Single substitutions in a minibinder against a nuclear transport factor 2 family protein

A site that mixes aromatic and aliphatic side chains with charged groups and exposed backbone asks a binder to cover nonpolar surface while still giving the polar atoms partners to replace water. The target here, a nuclear transport factor 2 family protein from Rhodobacterales, presented such a site across its strands, helices and loops. All structures and outcomes below were predicted with a structural model and, though plausible, have not been checked by experiment.

Target sequence: MTDRITLLAERLTALEDRQQIADLIAGYGPAVDSLDGAGAAAIWDRDGRYEIGSQWALDGQAQIAGLTEFDQHRGYVEQGVGHVLSPHKITVTGDRATAHGYSMVVLKDPAGGWRIDRLSANRWVFERTAEGWRARSRRAELLDGQAAAQALLGWSQEKDIADD

Starting binder sequence: QAEKLYNKFIYALQKGDSEDAEAAFEELMEVLREEGDEEGEEEAEKIMRLYREDPDEFKEYFRKQVV

This is the structural model for those sequences.
């Protein structure tokens, strides 16, 4: 009885972990496109980091929440934008997880229709906290033929991060 | 140290907060000069010039540089 209940609880936890992480990732685009900076930032823990290429980063929830106030982002929303995140390949190891996938910025074309303005590779690191799963970091790299973005997609080539 | 100041500088520029951007620029330039990073100084000055004088090119510069 007890061993069976423990096994079922472990299997349920594994399913819930993957679903919670998938929901966090899926919420990013709708949050930033609805100008909900606090909602977007809540995907990360308080000190989480969003690395924007090799050039710069948003450090902590306060800075991440502020991205919806960026002039360029407001311009995208006024023009018509979708931040579209693909399903991600999620790997859970204990209280840590990685996720690898794609994101697109899709913009309304003034001449009619929509265009993909950017296509990026994304790598997330998640940690289980007292409040649930939260992103510790996300890195995005433009898929423009450079090796850095291709490396981010390599989920099977990563070192295991379970024991951080 | 310079990486954190660079991020602060870019963040202020992206928000369009000229007062914060100028303060962050001055801090960043002090550290870059102390480190002798002339390439970093030239890049920061270019970015600030684009922000002030050529907003369309500023947006394009970061679109091409940021992934």
């Amino acid at each position: 009885m007890t061993d069976r209940i423990t096994l079922l609880a472990e299997r349920l936890t594994a399913l819930e972990d993957r679903q919670q992480i998938a929901d966090l990732i899926a919420g990013y685009g709708p949050a930033v496109d609805s100008l909900d900076g606090a909602g977007a930032a809540a995907i990360w823990d308080r000190d989480g980091r969003y690395e924007i290429g090799s050039q710069w980063a948003l450090d902590g929830q306060a800075q991440i929440a502020g991205l919806t106030e960026f002039d360029q982002h407001r311009g995208y929303v006024e023009q018509g934008v979708g931040h579209v995140l693909s399903p991600h390949k999620i790997t859970v190891t204990g209280d840590r997880a990685t996720a690898h996938g794609y994101s697109m910025v899709v913009l309304k074309d003034p001449a009619g229709g929509w265009r993909i303005d950017r296509l990026s590779a994304n790598r997330w690191v998640f940690e289980r906290t007292a409040e649930g799963w939260r992103a510790r970091s996300r890195r995005a790299e433009l898929l423009d033929g450079q090796a850095a973005a291709q490396a981010l997609l390599g989920w099977s080539q990563e070192k295991d991060i379970a024991d951080d | 140290q310079a990486e954190k100041l660079y991020n602060k500088f870019i963040y202020a520029l992206q928000k369009g907060d000229s007062e914060d951007a100028e303060a962050a620029f001055e801090e960043l330039m002090e550290v870059l000069r102390e480190e002798g990073d002339e390439e970093g100084e030239e890049e920061a000055e270019k970015i600030m010039r684009l922000y002030r004088e050529d907003p369309d090119e500023f947006k394009e510069y970061f679109r091409k540089q940021v992934v």

The starting design was a helical minibinder of 67 residues. Its first helix lay against target residues including W56, A57, E69 and F70, and its C-terminal tail reached target I52, W56 and A140 to L142. Each trial made one substitution in the parent sequence, meaning the best design up to that point, and was compared with it.

The first trial changed N to R at position 7 in the binder's first helix, where the asparagine packed against target W56 and A57 and hydrogen-bonded to the A57 backbone. Predicted affinity fell sharply. The variant could not be placed on the target with confidence, so its contacts were unknown. A long, charged side chain may be a poor substitute for a short amide so close to the target's backbone.

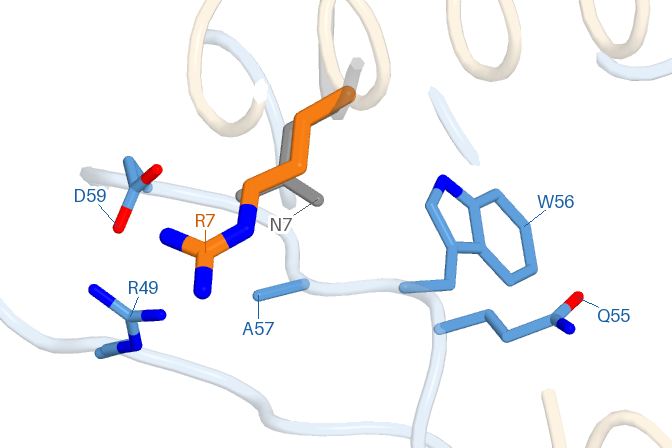
N to R at binder position 7, with the old side chain in gray, the new one in orange and target R49, Q55, W56, A57 and D59 in blue. Dashes in these pictures mark polar contacts in a single prediction; only those that persist from model to model count as bonds in the text.

The second trial substituted K to A at position 59 in the fourth helix, where the lysine only grazed target Q72. The design ranked about the same, and the lysine was kept. Alanine grazed Q72 as well, while binder V67 lost its contact with target A140. The lysine side chain apparently contributed little.

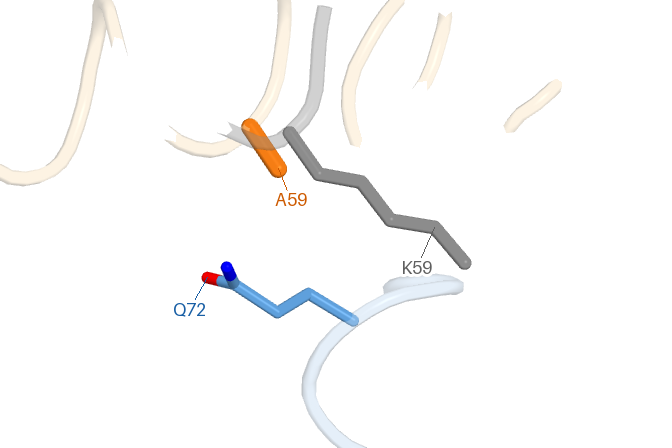
K to A at binder position 59, shown with target Q72.

In the third trial, K to W at position 15 replaced a first-helix lysine that lay against target E69 and F70 and formed a salt bridge with E69. The variant ranked far worse, and no reliable binding arrangement emerged. Tryptophan cannot supply the positive charge, and its rigid ring may also have been hard to accommodate.

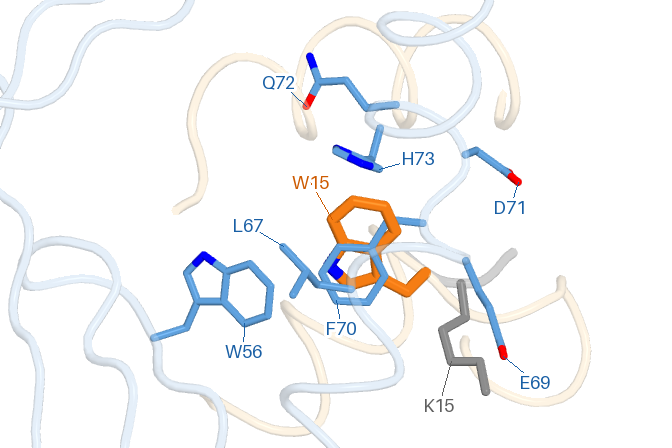
K to W at binder position 15, with the variant laid onto the earlier design's pose near target residues including E69, F70 and D71.

The fourth trial tested Q to Y at position 65 in the fourth helix, where the glutamine made only marginal contact with target Q55. Predicted affinity rose, and this design became the parent sequence. The tyrosine packed against target Q55 and W56 and made a backbone hydrogen bond with W56. Elsewhere, binder Y11 gained contact with W56 as binder Y6 lost it, and binder V67 left target A140 and met Y50 and W56. The ring probably helped by covering more surface around W56, although the shifted tail may have contributed.

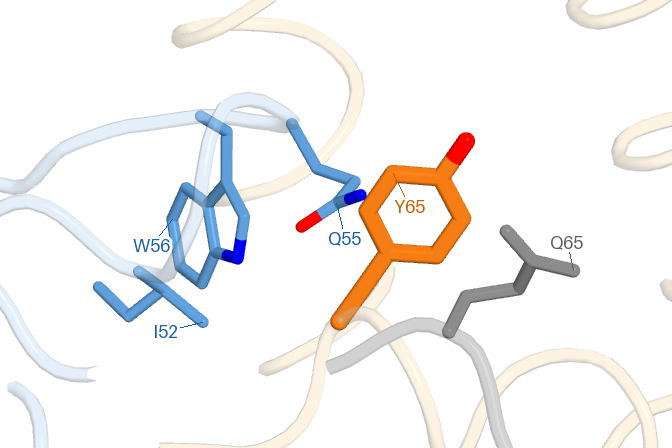
Q to Y at binder position 65, with the old binder laid onto the new pose beside target I52, Q55 and W56.

The fifth trial made the substitution K to A at position 15, shortening the side chain that paired with target E69 and rested on F70. A large fall in predicted affinity followed. Alanine scarcely reached F70, and binder N7 and V67 lost their packing against target W56, although V67 gained a backbone hydrogen bond to target H83. Since a small residue fared badly here as well as a bulky one, the charge and reach of lysine seemed to matter.

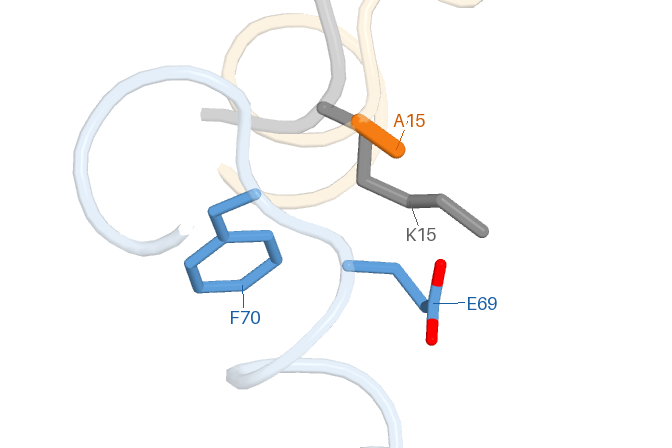
K to A at binder position 15, shown with target E69 and F70.

The sixth trial changed G to I at position 16, in the loop after the first helix, where the glycine lightly touched target D71. This design ranked worse. Isoleucine packed against D71 and formed a backbone hydrogen bond with it, but binder K15 lost its hold on target E69 and F70, and binder Y11 lost its hydrogen bond to the target Q63 backbone. Glycine may have allowed a turn that positioned the neighboring lysine.

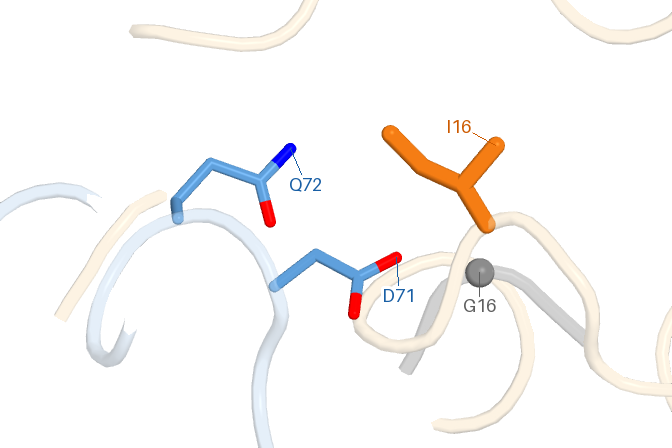
G to I at binder position 16, beside target D71 and Q72.

In the seventh trial, K to E at position 64 reversed the charge of a fourth-helix residue that brushed target I52 and Q55. Predicted affinity fell. The glutamate hydrogen-bonded to Q55, while binder N7 stopped packing against target W56. The new bond may not have repaid that loss or the removal of the positive charge.

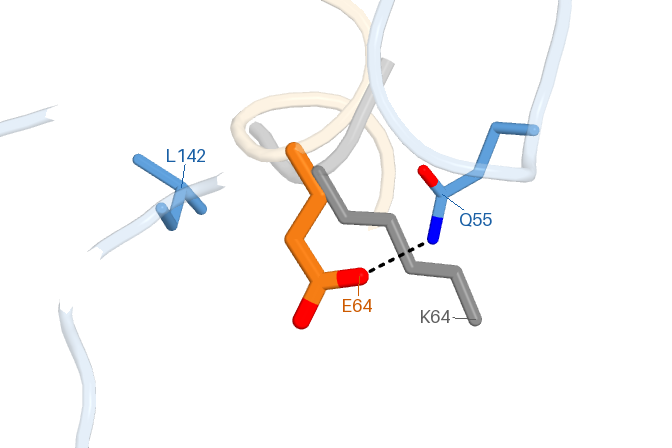
K to E at binder position 64, shown with target Q55 and L142.

The eighth trial tested N to W at position 7, replacing the amide that sat against target W56 and bonded to the A57 backbone. The variant ranked worse than the parent sequence. Tryptophan spread over target R49, W56, A57 and D59 but lacked the backbone bond. Binder K4 gained a salt bridge with target D59, whereas binder E3 lost its bridge with R49 and binder V66 its backbone hydrogen bond to target R118. Together with the arginine result, this suggested that a compact, well-placed amide was worth more here than a broad contact.

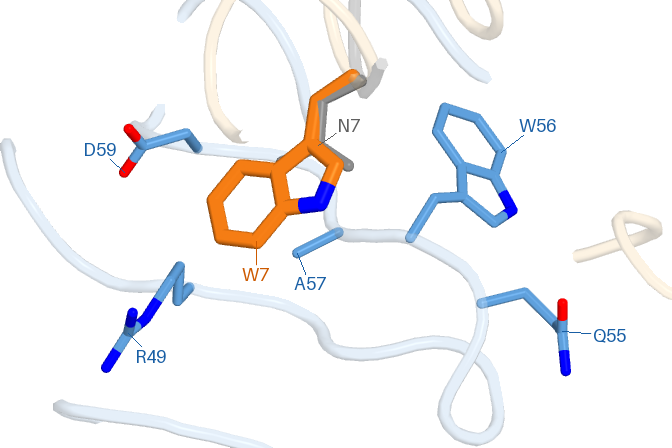
N to W at binder position 7, among target R49, Q55, W56, A57 and D59.

The ninth trial substituted V to P at position 67, the binder's C terminus, where the valine now lay among target Y50, I52, W56, L58 and F70. The design ranked better and was carried forward, so the parent sequence held both Y65 and P67. Proline packed against target Y50, I52, L67 and F70 and made a backbone hydrogen bond to target H83. Binder K59 gained a backbone hydrogen bond to target Q72, while binder Y11 lost its bond to target Q63. The nonpolar ring probably suited this hydrophobic pocket while limiting the motion of the chain end.

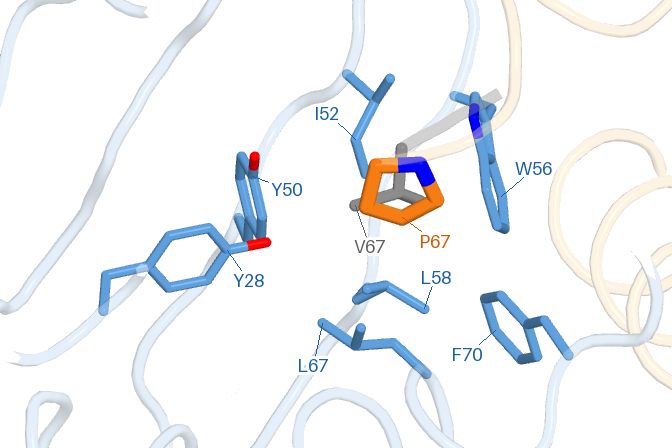
V to P at binder position 67, among target residues including Y50, I52, L67 and F70.

The tenth trial changed K to L at position 8, a first-helix residue with no consistent target contact. Predicted affinity was essentially unchanged, and the substitution was not retained. Leucine just reached target Q63, and binder Y11 recovered its hydrogen bond to that residue's backbone. Neither contact appeared to carry much weight.

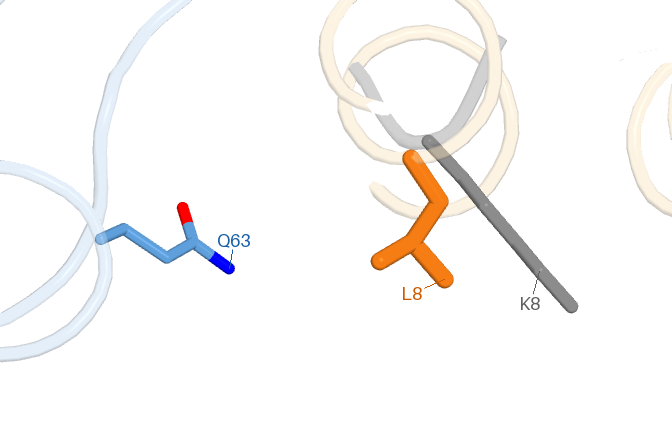
K to L at binder position 8, shown with target Q63.

In the eleventh trial, Q to R at position 14 replaced a first-helix glutamine that packed against target W56 and F70 and shared a backbone-to-backbone hydrogen bond with target D71. Predicted affinity fell steeply. Arginine still touched both rings and hydrogen-bonded to target Q72, but the D71 bond was gone. Binder N7 and Y11 lost their packing against W56, binder K59 lost its bond to Q72, and binder R63 came near the like charge of target R118. The longer, charged residue seemed to unsettle the wider interface, despite new contacts from binder Y65 to target I52 and G53.

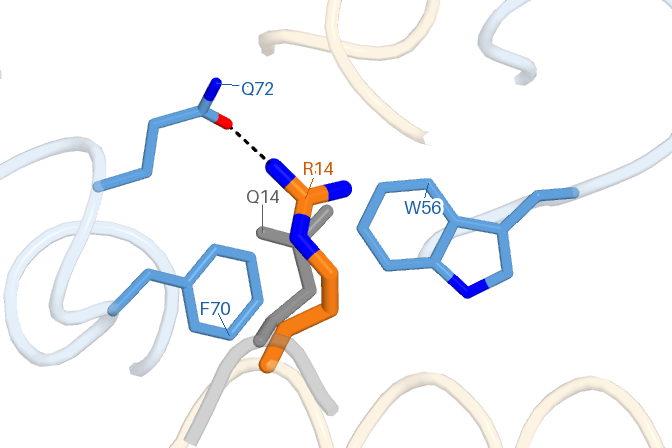
Q to R at binder position 14, beside target W56, F70 and Q72.

The twelfth trial tested Y to I at position 11 in the first helix, where the tyrosine lay against target W56, L58, Q63 and F70. The result ranked worse. Isoleucine touched the same residues, but the salt bridge from binder K15 to target E69 and the bond from binder K59 to target Q72 disappeared. Binder N7 shifted its packing from target W56 to A57, and binder Y6 met W56. A smaller, branched side chain may have seated the helix differently from the flat ring.

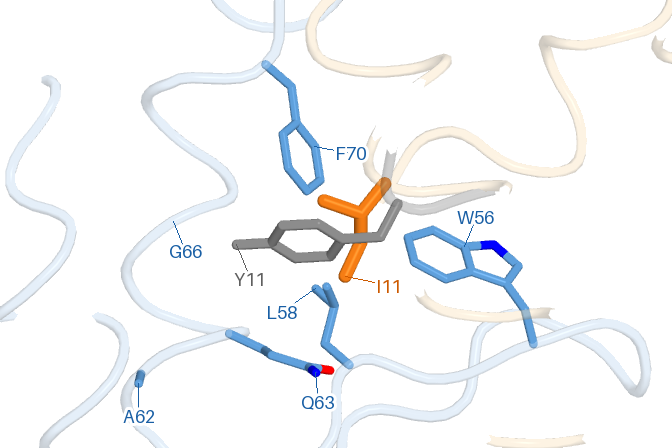
Y to I at binder position 11, among target residues including W56, L58, Q63 and F70.

The thirteenth trial substituted K to L at position 64, where the lysine now made only glancing contact with target I52 and L142. Predicted affinity fell below that of the parent sequence. Leucine packed against target R118 and L142, and binder Y11 regained its bond to the target Q63 backbone, so the contacts did not explain the result. As with glutamate, the loss of positive charge may have played a part.

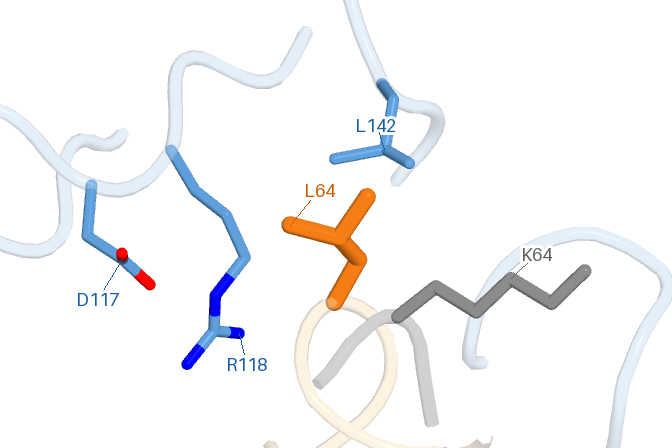
K to L at binder position 64, shown with target D117, R118 and L142.

The fourteenth trial changed I to V at position 10, trimming a first-helix side chain that rested on target W56. The ranking hardly moved, and isoleucine stayed in the parent sequence. Valine kept the same contact, which suggested that either branched nonpolar residue was enough.

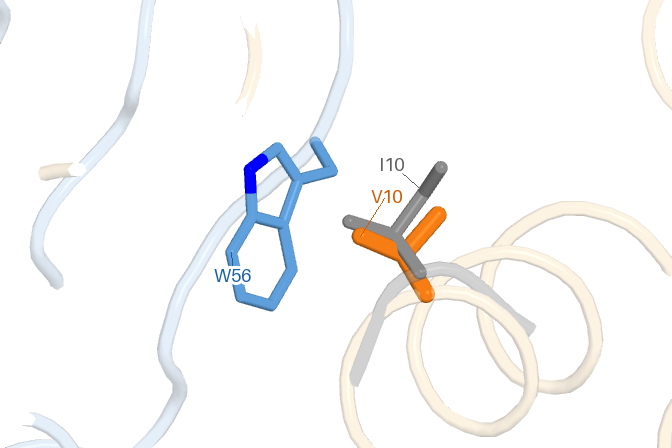
I to V at binder position 10, beside target W56.

In the fifteenth trial, K to H at position 15 again replaced the lysine that bridged to target E69 and lay along F70. The variant ranked worse. Histidine packed against both residues but formed no salt bridge, as expected of a mostly neutral side chain. Tryptophan and alanine also lacked the charge, making the ion pair the likeliest shared explanation.

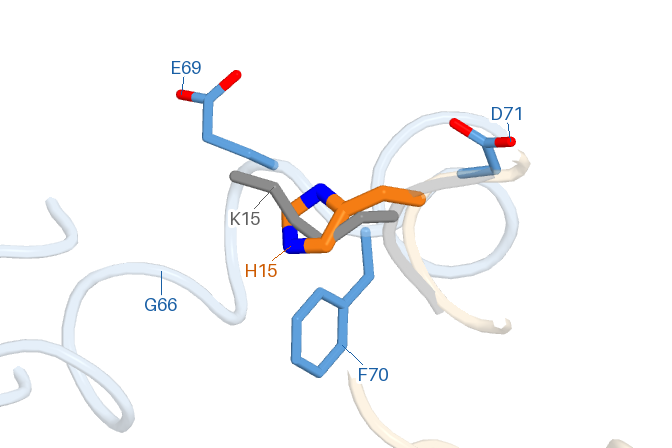
K to H at binder position 15, shown with target G66, E69, F70 and D71.

The sixteenth trial tested Y to W at position 65, where the tyrosine covered target Q55 and W56 and made a backbone hydrogen bond with W56. Predicted affinity fell. Tryptophan preserved these interactions, and binder K64 gained packing against target L142, leaving no obvious cause among the contacts. The larger ring may simply have fitted less well.

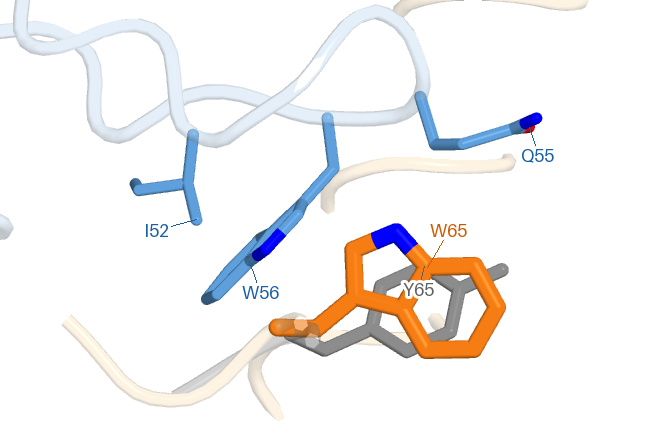
Y to W at binder position 65, beside target I52, Q55 and W56.

The best design overall came from the ninth trial and combined Q to Y at position 65 with V to P at position 67. It ranked far better than the starting design, and its interface was predicted with confidence.

Final binder sequence: QAEKLYNKFIYALQKGDSEDAEAAFEELMEVLREEGDEEGEEEAEKIMRLYREDPDEFKEYFRKYVP

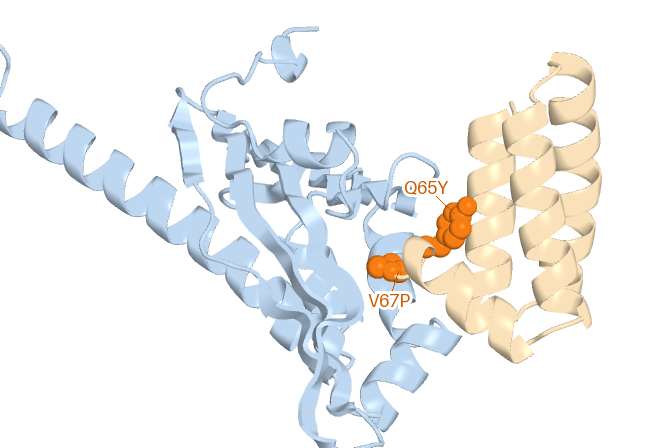
The whole final complex, with the target in pale blue, the binder in pale orange and the side chains that differ from the start as orange spheres.

The predictions favored a binder that engaged target W56 and F70 from both its first helix and its C-terminal end. In the helix, they preferred asparagine at position 7 for the target A57 backbone, tyrosine at 11 and glutamine at 14 against the aromatic rings, and lysine at 15 for target E69, followed by glycine at 16. Position 10 accepted isoleucine or valine. At the other end, they preferred lysine at 64, tyrosine over glutamine or tryptophan at 65, and proline at 67 in the hydrophobic pocket. The modelled interface also included salt bridges from binder E3 and R63 to target R49 and D117, respectively, and contacts from binder V66 to target Q72, Y76 and R118, although these binder positions were not varied.

The substitutions at binder positions 8 and 59 made little difference. The predictions disfavored large residues at 7, isoleucine at 11 or 16, arginine at 14, and removal of the positive charge at 15 or 64. Several of those changes added contacts and still ranked worse, so the favored approach was to improve the fit of the C-terminal end while keeping the first helix paired with target A57, E69 and D71.